Designing a minibinder for a putative methionine–tRNA ligase

The target is a putative methionine–tRNA ligase from Nitrososphaerota: MSESASEQFITFEEFSKVHLKIGKVIHAESMQGMKKVFKATIDLGSEQRELAVGGALHYKPEEFVGRMVVVCTNLEPKKIGSIISRGMLLAADGPEGKPVFLTITEDAPLGATIH

The starting minibinder is: QYNFPFFDGKPDESDLPWIAYFLPMMNYGDPDEEDLAEARELRRIAKELNSPALVAKAQKVIDILEERLREKRARQ

Backbone model:
């Protein structure tokens, strides 16, 4: 939760609607015609998903293979380029708009729920 | 039809997270008039979807881009 000081509070019920899980990037490659995003395959343990990932201007897709990532798994699917993205990787806004992607400092099972 | 690559049809609320995601990226590297046009289009869409927070975020990005492009032109 990174909203301003003028924000209203949310309930635990509202917070619980956002499903966050640990995944691992097992494949990543450029999408033709897409300047700012690449596609990645995320292993969530019980399933694998394709996601659009921002940062193609800042990173090469292959840098992501093997990363543990934080995935919002219940975002509405969205057609982005040649894929339907079934979620989004969480990232912080870095300098010059660089997305700085969240990870974990200690191992967790793939698909582990984040609270 | 919209000119931003992730929109395919009329904007709706499912676009809001992606607008928020892409706005900061417009400032990357050596921006040009296309980046400014994209940021303005994202502002227009955010307004159409009634998201004042994203309109404000887009305006901040636009202000930075306008200044950077003005400085770039002054070097020529």
């Amino acid at each position: 939760m990174s909203e301003s000081a003028s924000e209203q509070f949310i309930t635990f019920e509202e917070f619980s609607k956002v499903h966050l899980k640990i995944g691992k990037v097992i494949h990543a490659e450029s999408m033709q015609g897409m300047k700012k995003v690449f596609k990645a395959t995320i292993d969530l343990g019980s399933e694998q998903r394709e996601l659009a990932v921002g940062g193609a201007l800042h990173y090469k897709p292959e840098e992501f293979v093997g990363r543990m990532v934080v995935v919002c798994t219940n975002l509405e699917p969205k057609k982005i380029g040649s894929i339907i993205s079934r979620g989004m990787l969480l990232a912080a806004d870095g300098p010059e708009g660089k997305p700085v992607f969240l990870t974990i400092t200690e191992d967790a099972p793939l698909g582990a729920t984040i609270h | 039809q919209y000119n931003f690559p992730f929109f395919d049809g009329k904007p709706d609320e499912s676009d809001l997270p992606w607008i928020a995601y892409f706005l900061p990226m417009m400032n990357y590297g050596d921006p040009d008039e296309e980046d400014l046009a994209e940021a303005r289009e994202l502002r227009r869409i955010a307004k159409e979807l009634n998201s004042p927070a994203l309109v404000a975020k887009a305006q901040k990005v636009i202000d930075i881009l306008e200044e950077r492009l003005r400085e770039k032109r002054a070097r020529q």

All structures and binding effects described here come from computation, and none has been measured.

If the starting binder acquires the mutation Tyr21 to Pro, which way does predicted binding move? Steeply downward. Tyr21, in the binder's first helix, hydrogen-bonds to the backbone of target Gly54 and rests against Gly54 and Met88. With proline, the binder cannot be placed reliably. Proline lacks both the ring and the hydroxyl and tends to break helices, so it probably costs local structure as well as contacts. Tyr21 stays.

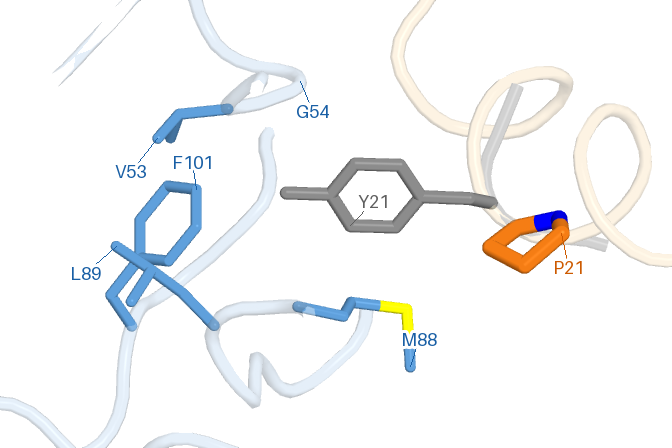
Tyr21 to Pro near target Gly54 and Met88, with the old side chain gray, the new one orange and target residues blue. In every panel, a dashed line is a polar contact in that particular model; some don't hold up in repeat predictions, and the text doesn't count them.

Does Phe22 to Asp reduce predicted binding? Yes, greatly. Phe22, also in the first helix, lies against target Val37, and the candidate has no dependable bound structure. A short, charged side chain is likely a poor partner for nonpolar valine, and the mutation is dropped.

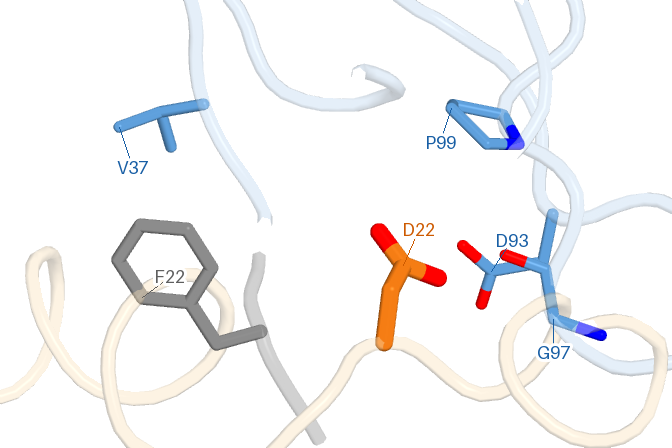
Phe22 to Asp, overlaid on the earlier design's pose, with target Val37, Asp93 and Pro99.

Do Asp12 to Tyr, Phe22 to Leu and Pro24 to Asn together leave affinity intact? No, computed affinity drops sharply. Beforehand, the binder's loop residue Asp12 only grazes target Lys78, while Phe22 meets target Val37 and Pro24 meets target Asp93. The new arrangement is too uncertain to interpret, and no single mutation can be blamed. None is kept.

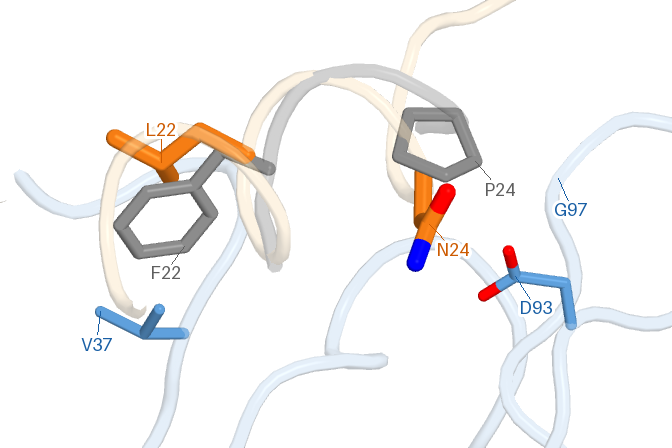
Pro24 to Asn and Phe22 to Leu, overlaid on the earlier pose, with target Val37, Asp93 and Gly97.

True or false: combining Ser14 to Phe, Pro24 to Asn and Met25 to Asn strengthens binding. False; predicted binding gets weaker. Along the binder's first helix, Ser14 touches target Glu76 and hydrogen-bonds to Lys78, Pro24 sits against target Asp93, and Met25 covers target Gly54. The candidate finds no trustworthy placement, so which mutation matters is unclear. The starting design remains the best design so far.

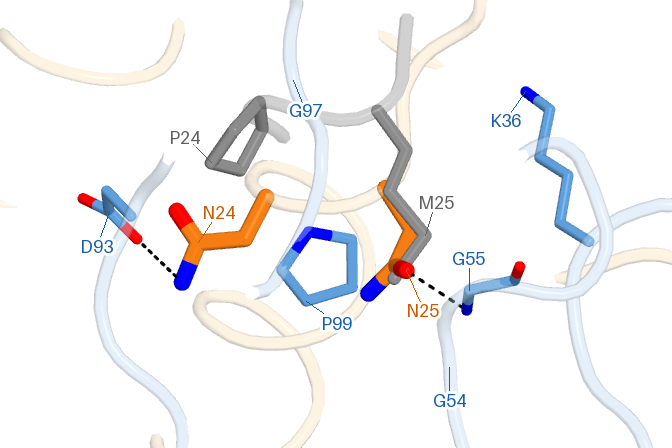
Met25 to Asn and Pro24 to Asn, with target Gly54, Asp93 and Pro99.

Suppose the best design so far acquires Pro24 to Gly: where does binding go? Probably nowhere; the prediction stays about flat. Proline's contact with target Asp93 gives way to glancing approaches to Asp93, Gly97 and Lys98. Binder Tyr28 shifts from target Leu57 and His58 to Glu96, and binder Trp18 leaves target Leu75. The rearrangement brings no clear benefit, so Pro24 stays.

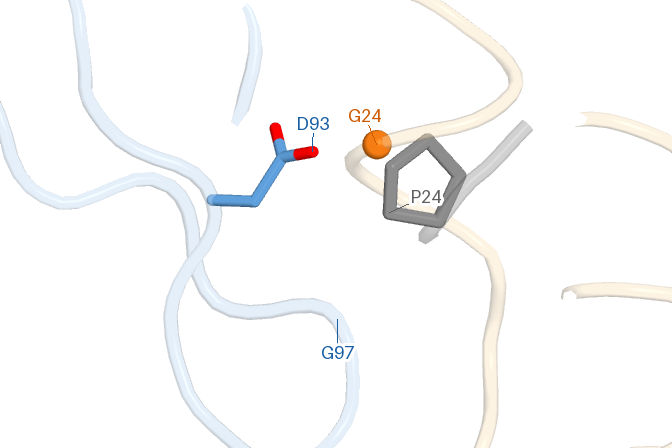
Pro24 to Gly beside target Asp93 and Gly97.

Does Asn27 to Phe reduce binding? No, it is predicted to increase it. In the loop after the binder's first helix, asparagine hardly reaches target Glu96, whereas phenylalanine lies against Glu96 and Gly97. Glycine leaves its backbone accessible, which may give a flat ring somewhere to rest in this design. Phe27 is carried forward.

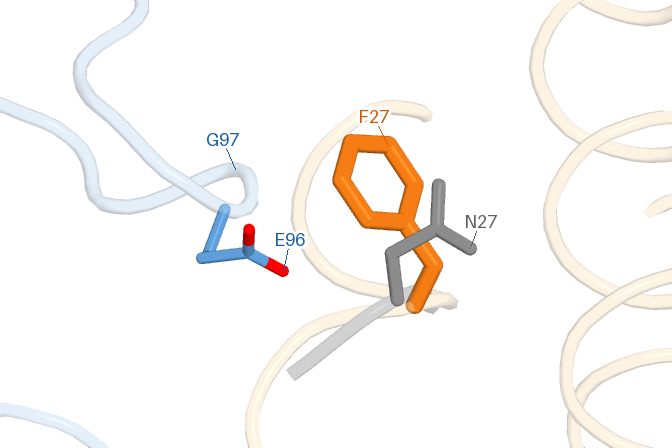
Asn27 to Phe beside target Glu96 and Gly97.

Is affinity intact after Ser14 to Leu, Tyr28 to Glu and Lys57 to Tyr? No, modelled affinity drops. Leu14 still touches target Glu76 but cannot make serine's hydrogen bond to Lys78. Glu28 keeps contact with target Leu57 and His58 and adds Gly97, but loses tyrosine's hydrogen bond to the Leu57 backbone. In the binder's third helix, Tyr57 replaces a salt bridge to target Asp93 with a hydrogen bond. Target Lys36 also trades its salt bridge with binder Glu38 for hydrogen bonds to the binder's backbone. The polar losses plausibly outweigh the gains, and the candidate is set aside.

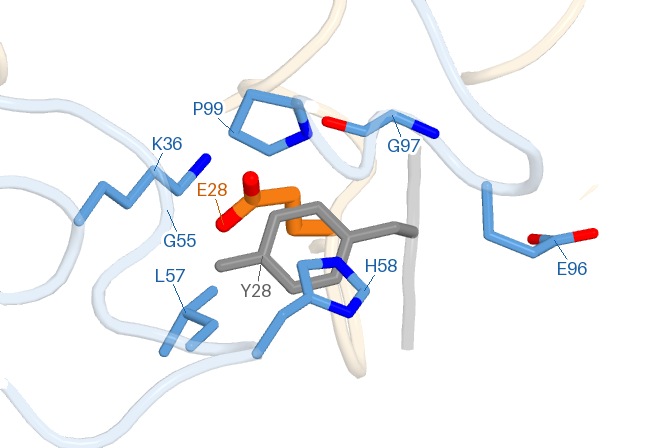
Tyr28 to Glu, with target Leu57, His58 and Gly97.

True or false: Ser14 to Asp strengthens binding. False; binding is expected to weaken. Serine touches target Glu76 and hydrogen-bonds to Lys78, but aspartate holds on to neither, perhaps because Glu76 repels its charge. Nearby, binder Pro17 loses target Leu75, and binder Trp18 loses target Ala52 and Ser85. Ser14 is retained.

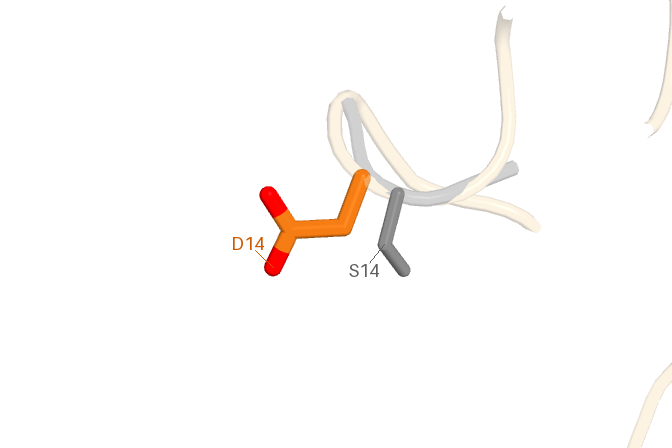
Ser14 to Asp, with the old binder overlaid on the new pose and no target residue near enough to draw.

If the best design so far acquires Phe6 to Tyr, which way does binding move? Upward, according to the prediction. This binder loop residue moves from target Ile80 to Met34 and Val37. Binder Phe7 and Phe22 now meet Ile80, and Phe7 also reaches target Lys78. The added hydroxyl shows no hydrogen bond to the target, so the benefit probably comes from aromatic rings covering the nonpolar patch more fully. Tyr6 is carried forward.

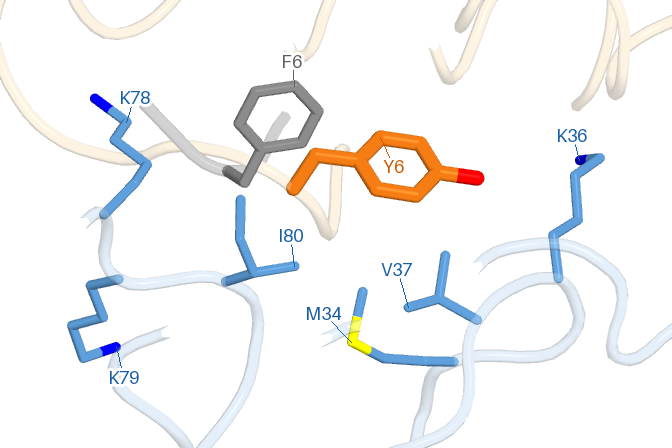
Phe6 to Tyr among target Met34, Val37, Lys78 and Ile80.

With Tyr6 and Phe27 in place, does Pro24 to Gly reduce binding? Yes, predicted binding falls a long way. Glycine again gives up proline's close contact with target Asp93, only brushing Asp93 and Gly97, while binder Tyr6 gains a hydrogen bond to the backbone of target Lys36. These contacts do not explain why a previously tolerated mutation now costs so much; its effect seems to depend on the rest of the binder. Pro24 stays.

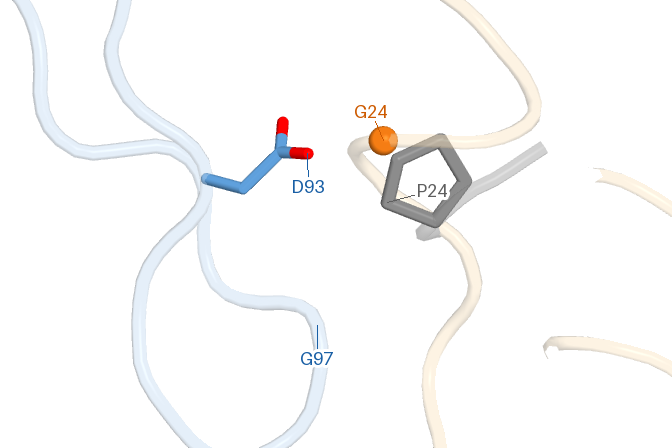
Pro24 to Gly, shown with target Asp93 and Gly97.

Does reverting Phe27 to Asn leave affinity intact? Yes, computed affinity is about the same. Asparagine touches target Leu57 instead of Glu96 and Gly97. Salt bridges from binder Asp32 to target Lys35 and from binder Lys57 to target Asp93 also disappear. The ring that helped earlier thus appears dispensable in this setting, but with nothing gained, Phe27 is kept.

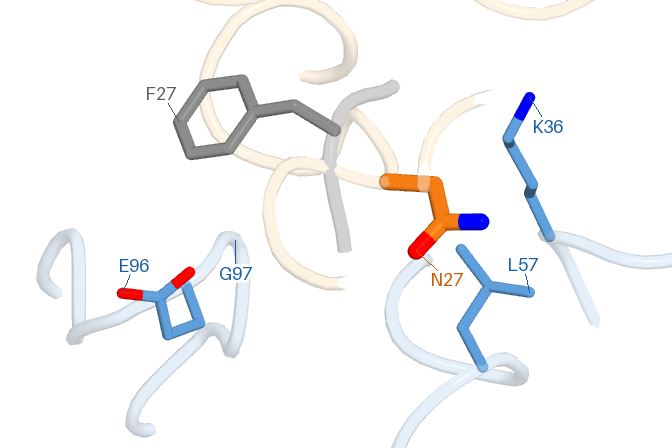
Phe27 to Asn, with target Leu57, Glu96 and Gly97.

True or false: Asn3 to Leu strengthens binding. False; predicted binding becomes far weaker. Asn3 lies in the binder's opening loop without any lasting target contact, yet the candidate has no reliable bound arrangement. Contacts cannot account for this, though asparagine might help shape the loop that carries Tyr6 and Phe7. The mutation is discarded.

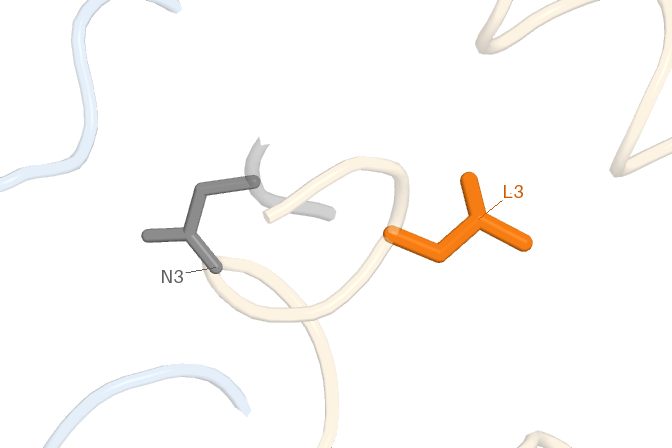
Asn3 to Leu, overlaid on the earlier design's pose, with no target residue near enough to draw.

Suppose the best design so far acquires Asp35 to Asn: where does binding go? Probably nowhere; modelled binding holds roughly level. Asp35, in the binder's second helix, forms salt bridges with target Lys35 and Lys36, whereas neutral asparagine hydrogen-bonds to Lys36. The salt bridges of binder Asp32 and Lys57 also go, but binder Tyr6 gains packing against target Lys36 and a hydrogen bond to its backbone, which may compensate. Asp35 stays.

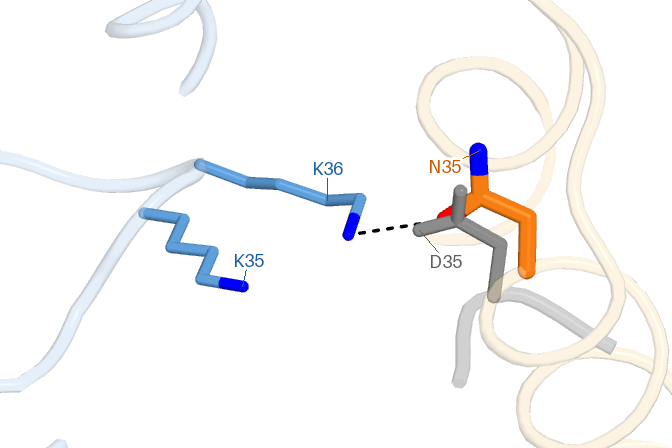
Asp35 to Asn beside target Lys35 and Lys36.

Does Ser14 to Trp reduce binding? Yes, the predicted loss is large. Tryptophan touches and hydrogen-bonds to target Glu76, but serine's bond to target Lys78 is gone, and binder Phe7 comes away from Lys78 and Ile80. As with aspartate and leucine here, losing the link to Lys78 may be part of the cost, and the bulky ring may also displace the binder's opening loop. Ser14 is kept.

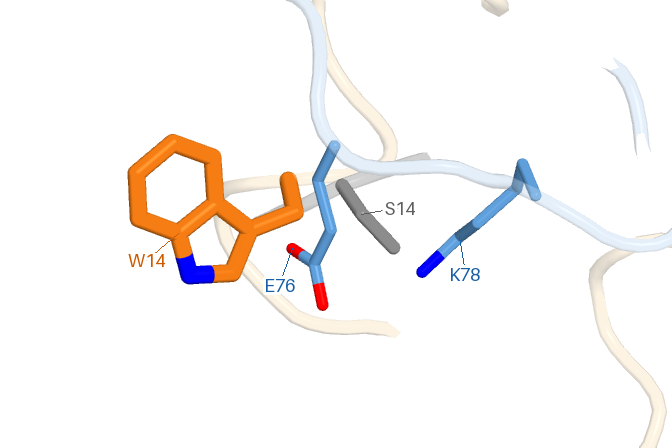
Ser14 to Trp beside target Glu76 and Lys78.

Does Phe22 to Ile leave affinity intact? No, computed affinity plunges. Phenylalanine spans target Val37 and Ile80, while isoleucine makes no persistent target contact. Binder Phe7 also loses target Lys78, and binder Asp32 its salt bridge to target Lys35. Being nonpolar is apparently not enough; the position seems to need the ring's reach. Phe22 remains.

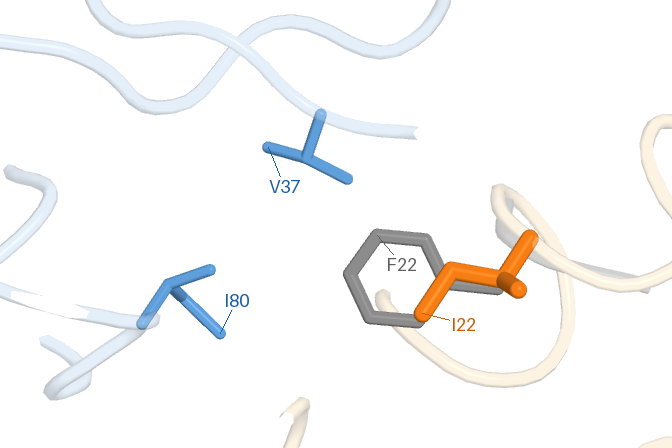
Phe22 to Ile, with target Val37 and Ile80.

True or false: Asp12 to Ser, Tyr28 to Leu and Gly29 to Ala together strengthen binding. True, predicted binding improves. All three sit in binder loops. Ser12, like aspartate, only skims target Lys78. Leu28 keeps target Leu57 but releases His58 and Glu96, and Ala29 meets Glu96 where glycine had no steady contact. Binder Met25 gains target Pro99, while it and Met26 leave target Lys36. Compact nonpolar side chains may seat this region better, but no mutation can be credited alone. All three are carried forward.

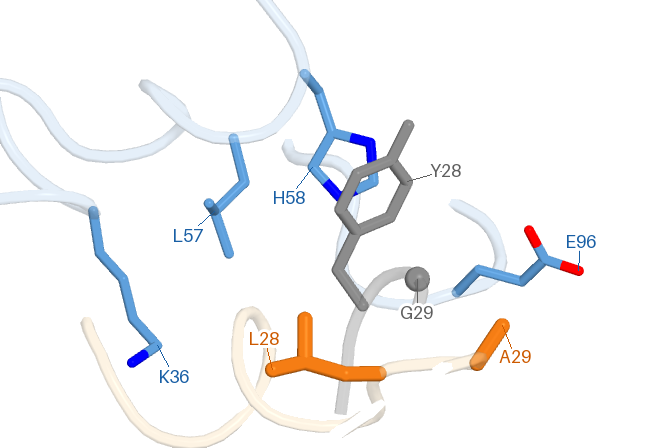
Tyr28 to Leu and Gly29 to Ala, with target Leu57, His58 and Glu96.

If the best design so far acquires Tyr6 to Met, Asp35 to Glu and Glu38 to Leu, which way does binding move? Downward, in the prediction. Met6 loses tyrosine's hold on target Met34 and Val37. Glu35 pairs with target Lys36 but no longer Lys35, and Leu38 merely leans on Lys36 where glutamate formed a salt bridge. Binder Tyr21 also switches its hydrogen bond from the backbone of target Gly54 to that of Leu89. Lost packing and lost charge pairing could both contribute, despite a new salt bridge from binder Arg68 to target Glu96. None of the mutations is kept.

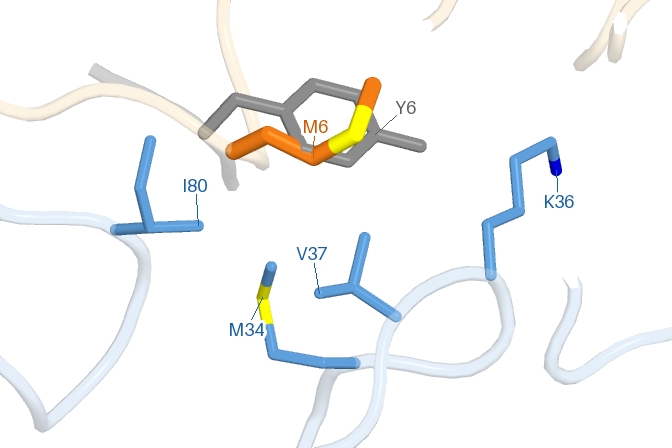
Tyr6 to Met, with target Met34, Val37 and Ile80.

Does Met25 to Val reduce predicted binding? Yes, severely. Methionine extends from the binder's first helix to target Gly54 and Pro99, whereas valine scarcely reaches Gly97. Binder Phe7 also loses target Ile80. Valine is probably too short to fill this space, and its branching near the backbone suits a helix less well. Met25 stays.

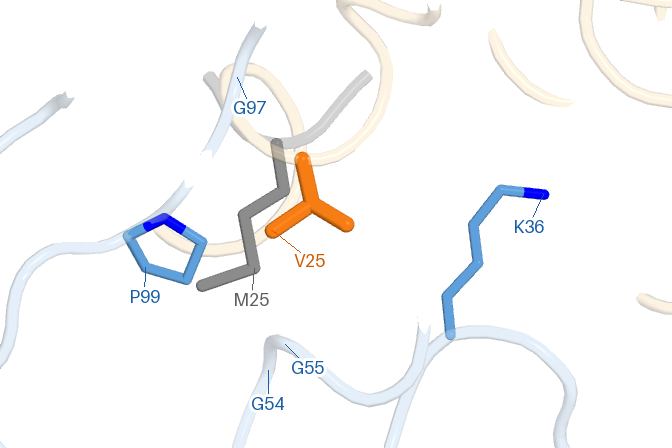
Met25 to Val, with target Gly54, Gly97 and Pro99.

Does Phe27 to Thr leave affinity intact? Yes, modelled affinity is essentially unchanged. Binder Phe27 now engages target Gly97 through a hydrogen bond between their backbones, which needs no ring. Threonine preserves it and adds a side-chain hydrogen bond to the same backbone, perhaps offset as binder Pro5 leaves target Met34 and binder Phe7 leaves target Lys78. Phe27 is retained.

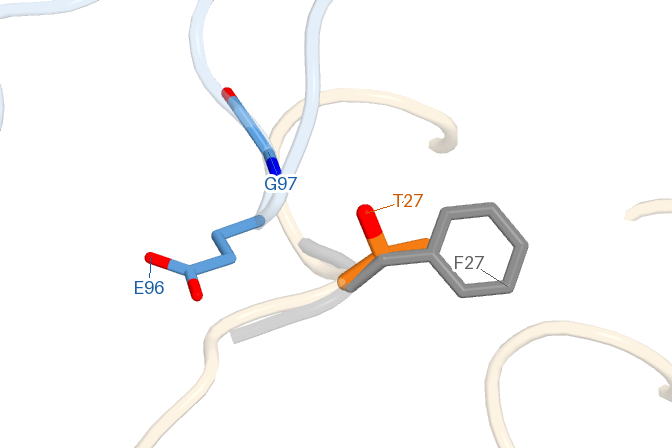
Phe27 to Thr beside target Glu96 and Gly97.

The best design overall carries Phe6 to Tyr, Asp12 to Ser, Asn27 to Phe, Tyr28 to Leu and Gly29 to Ala. It is predicted to bind far better than the starting design, with a confidently modelled interface.

Its sequence is: QYNFPYFDGKPSESDLPWIAYFLPMMFLADPDEEDLAEARELRRIAKELNSPALVAKAQKVIDILEERLREKRARQ

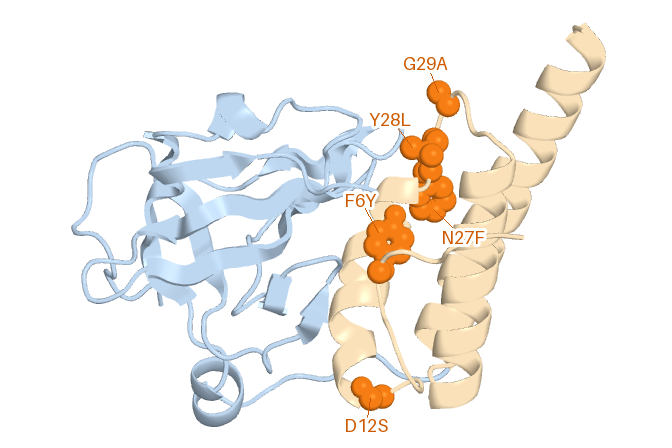
The final complex, with the target pale blue, the binder pale orange and side chains that differ from the start as orange spheres.

Against this target, the predictions favor a first helix bearing large aromatic and nonpolar side chains. Binder Tyr21 bonds to the backbone of target Gly54, Phe22 reaches across target Val37 and Ile80, and the long Met25 stretches to target Gly54 and Pro99. Binder Trp18, never mutated, nestles among target residues including Ala52, Ile80 and Met88. At the start of this helix, the small, polar Ser14 is preferred, joining Asp15 in holding target Lys78.

Around that core, the predictions favor binder Tyr6 against target Met34 and Val37, with Phe7 against target Lys78 and Ile80. Binder Leu28 and Ala29 are supported only as a group with Ser12. Acidic residues at binder positions 32, 35 and 38 complement target Lys35 and Lys36, although neutral asparagine serves about as well at 35. Binder position 27 tolerates smaller polar residues in the later designs.

The predictions argue against proline at binder position 21, shorter side chains at 22 or 25, and bulk or negative charge at 14. They also favor keeping Pro24, whose replacement by glycine can be harmless or very costly depending on context, and Asn3, which appears to matter without a steady contact with the target.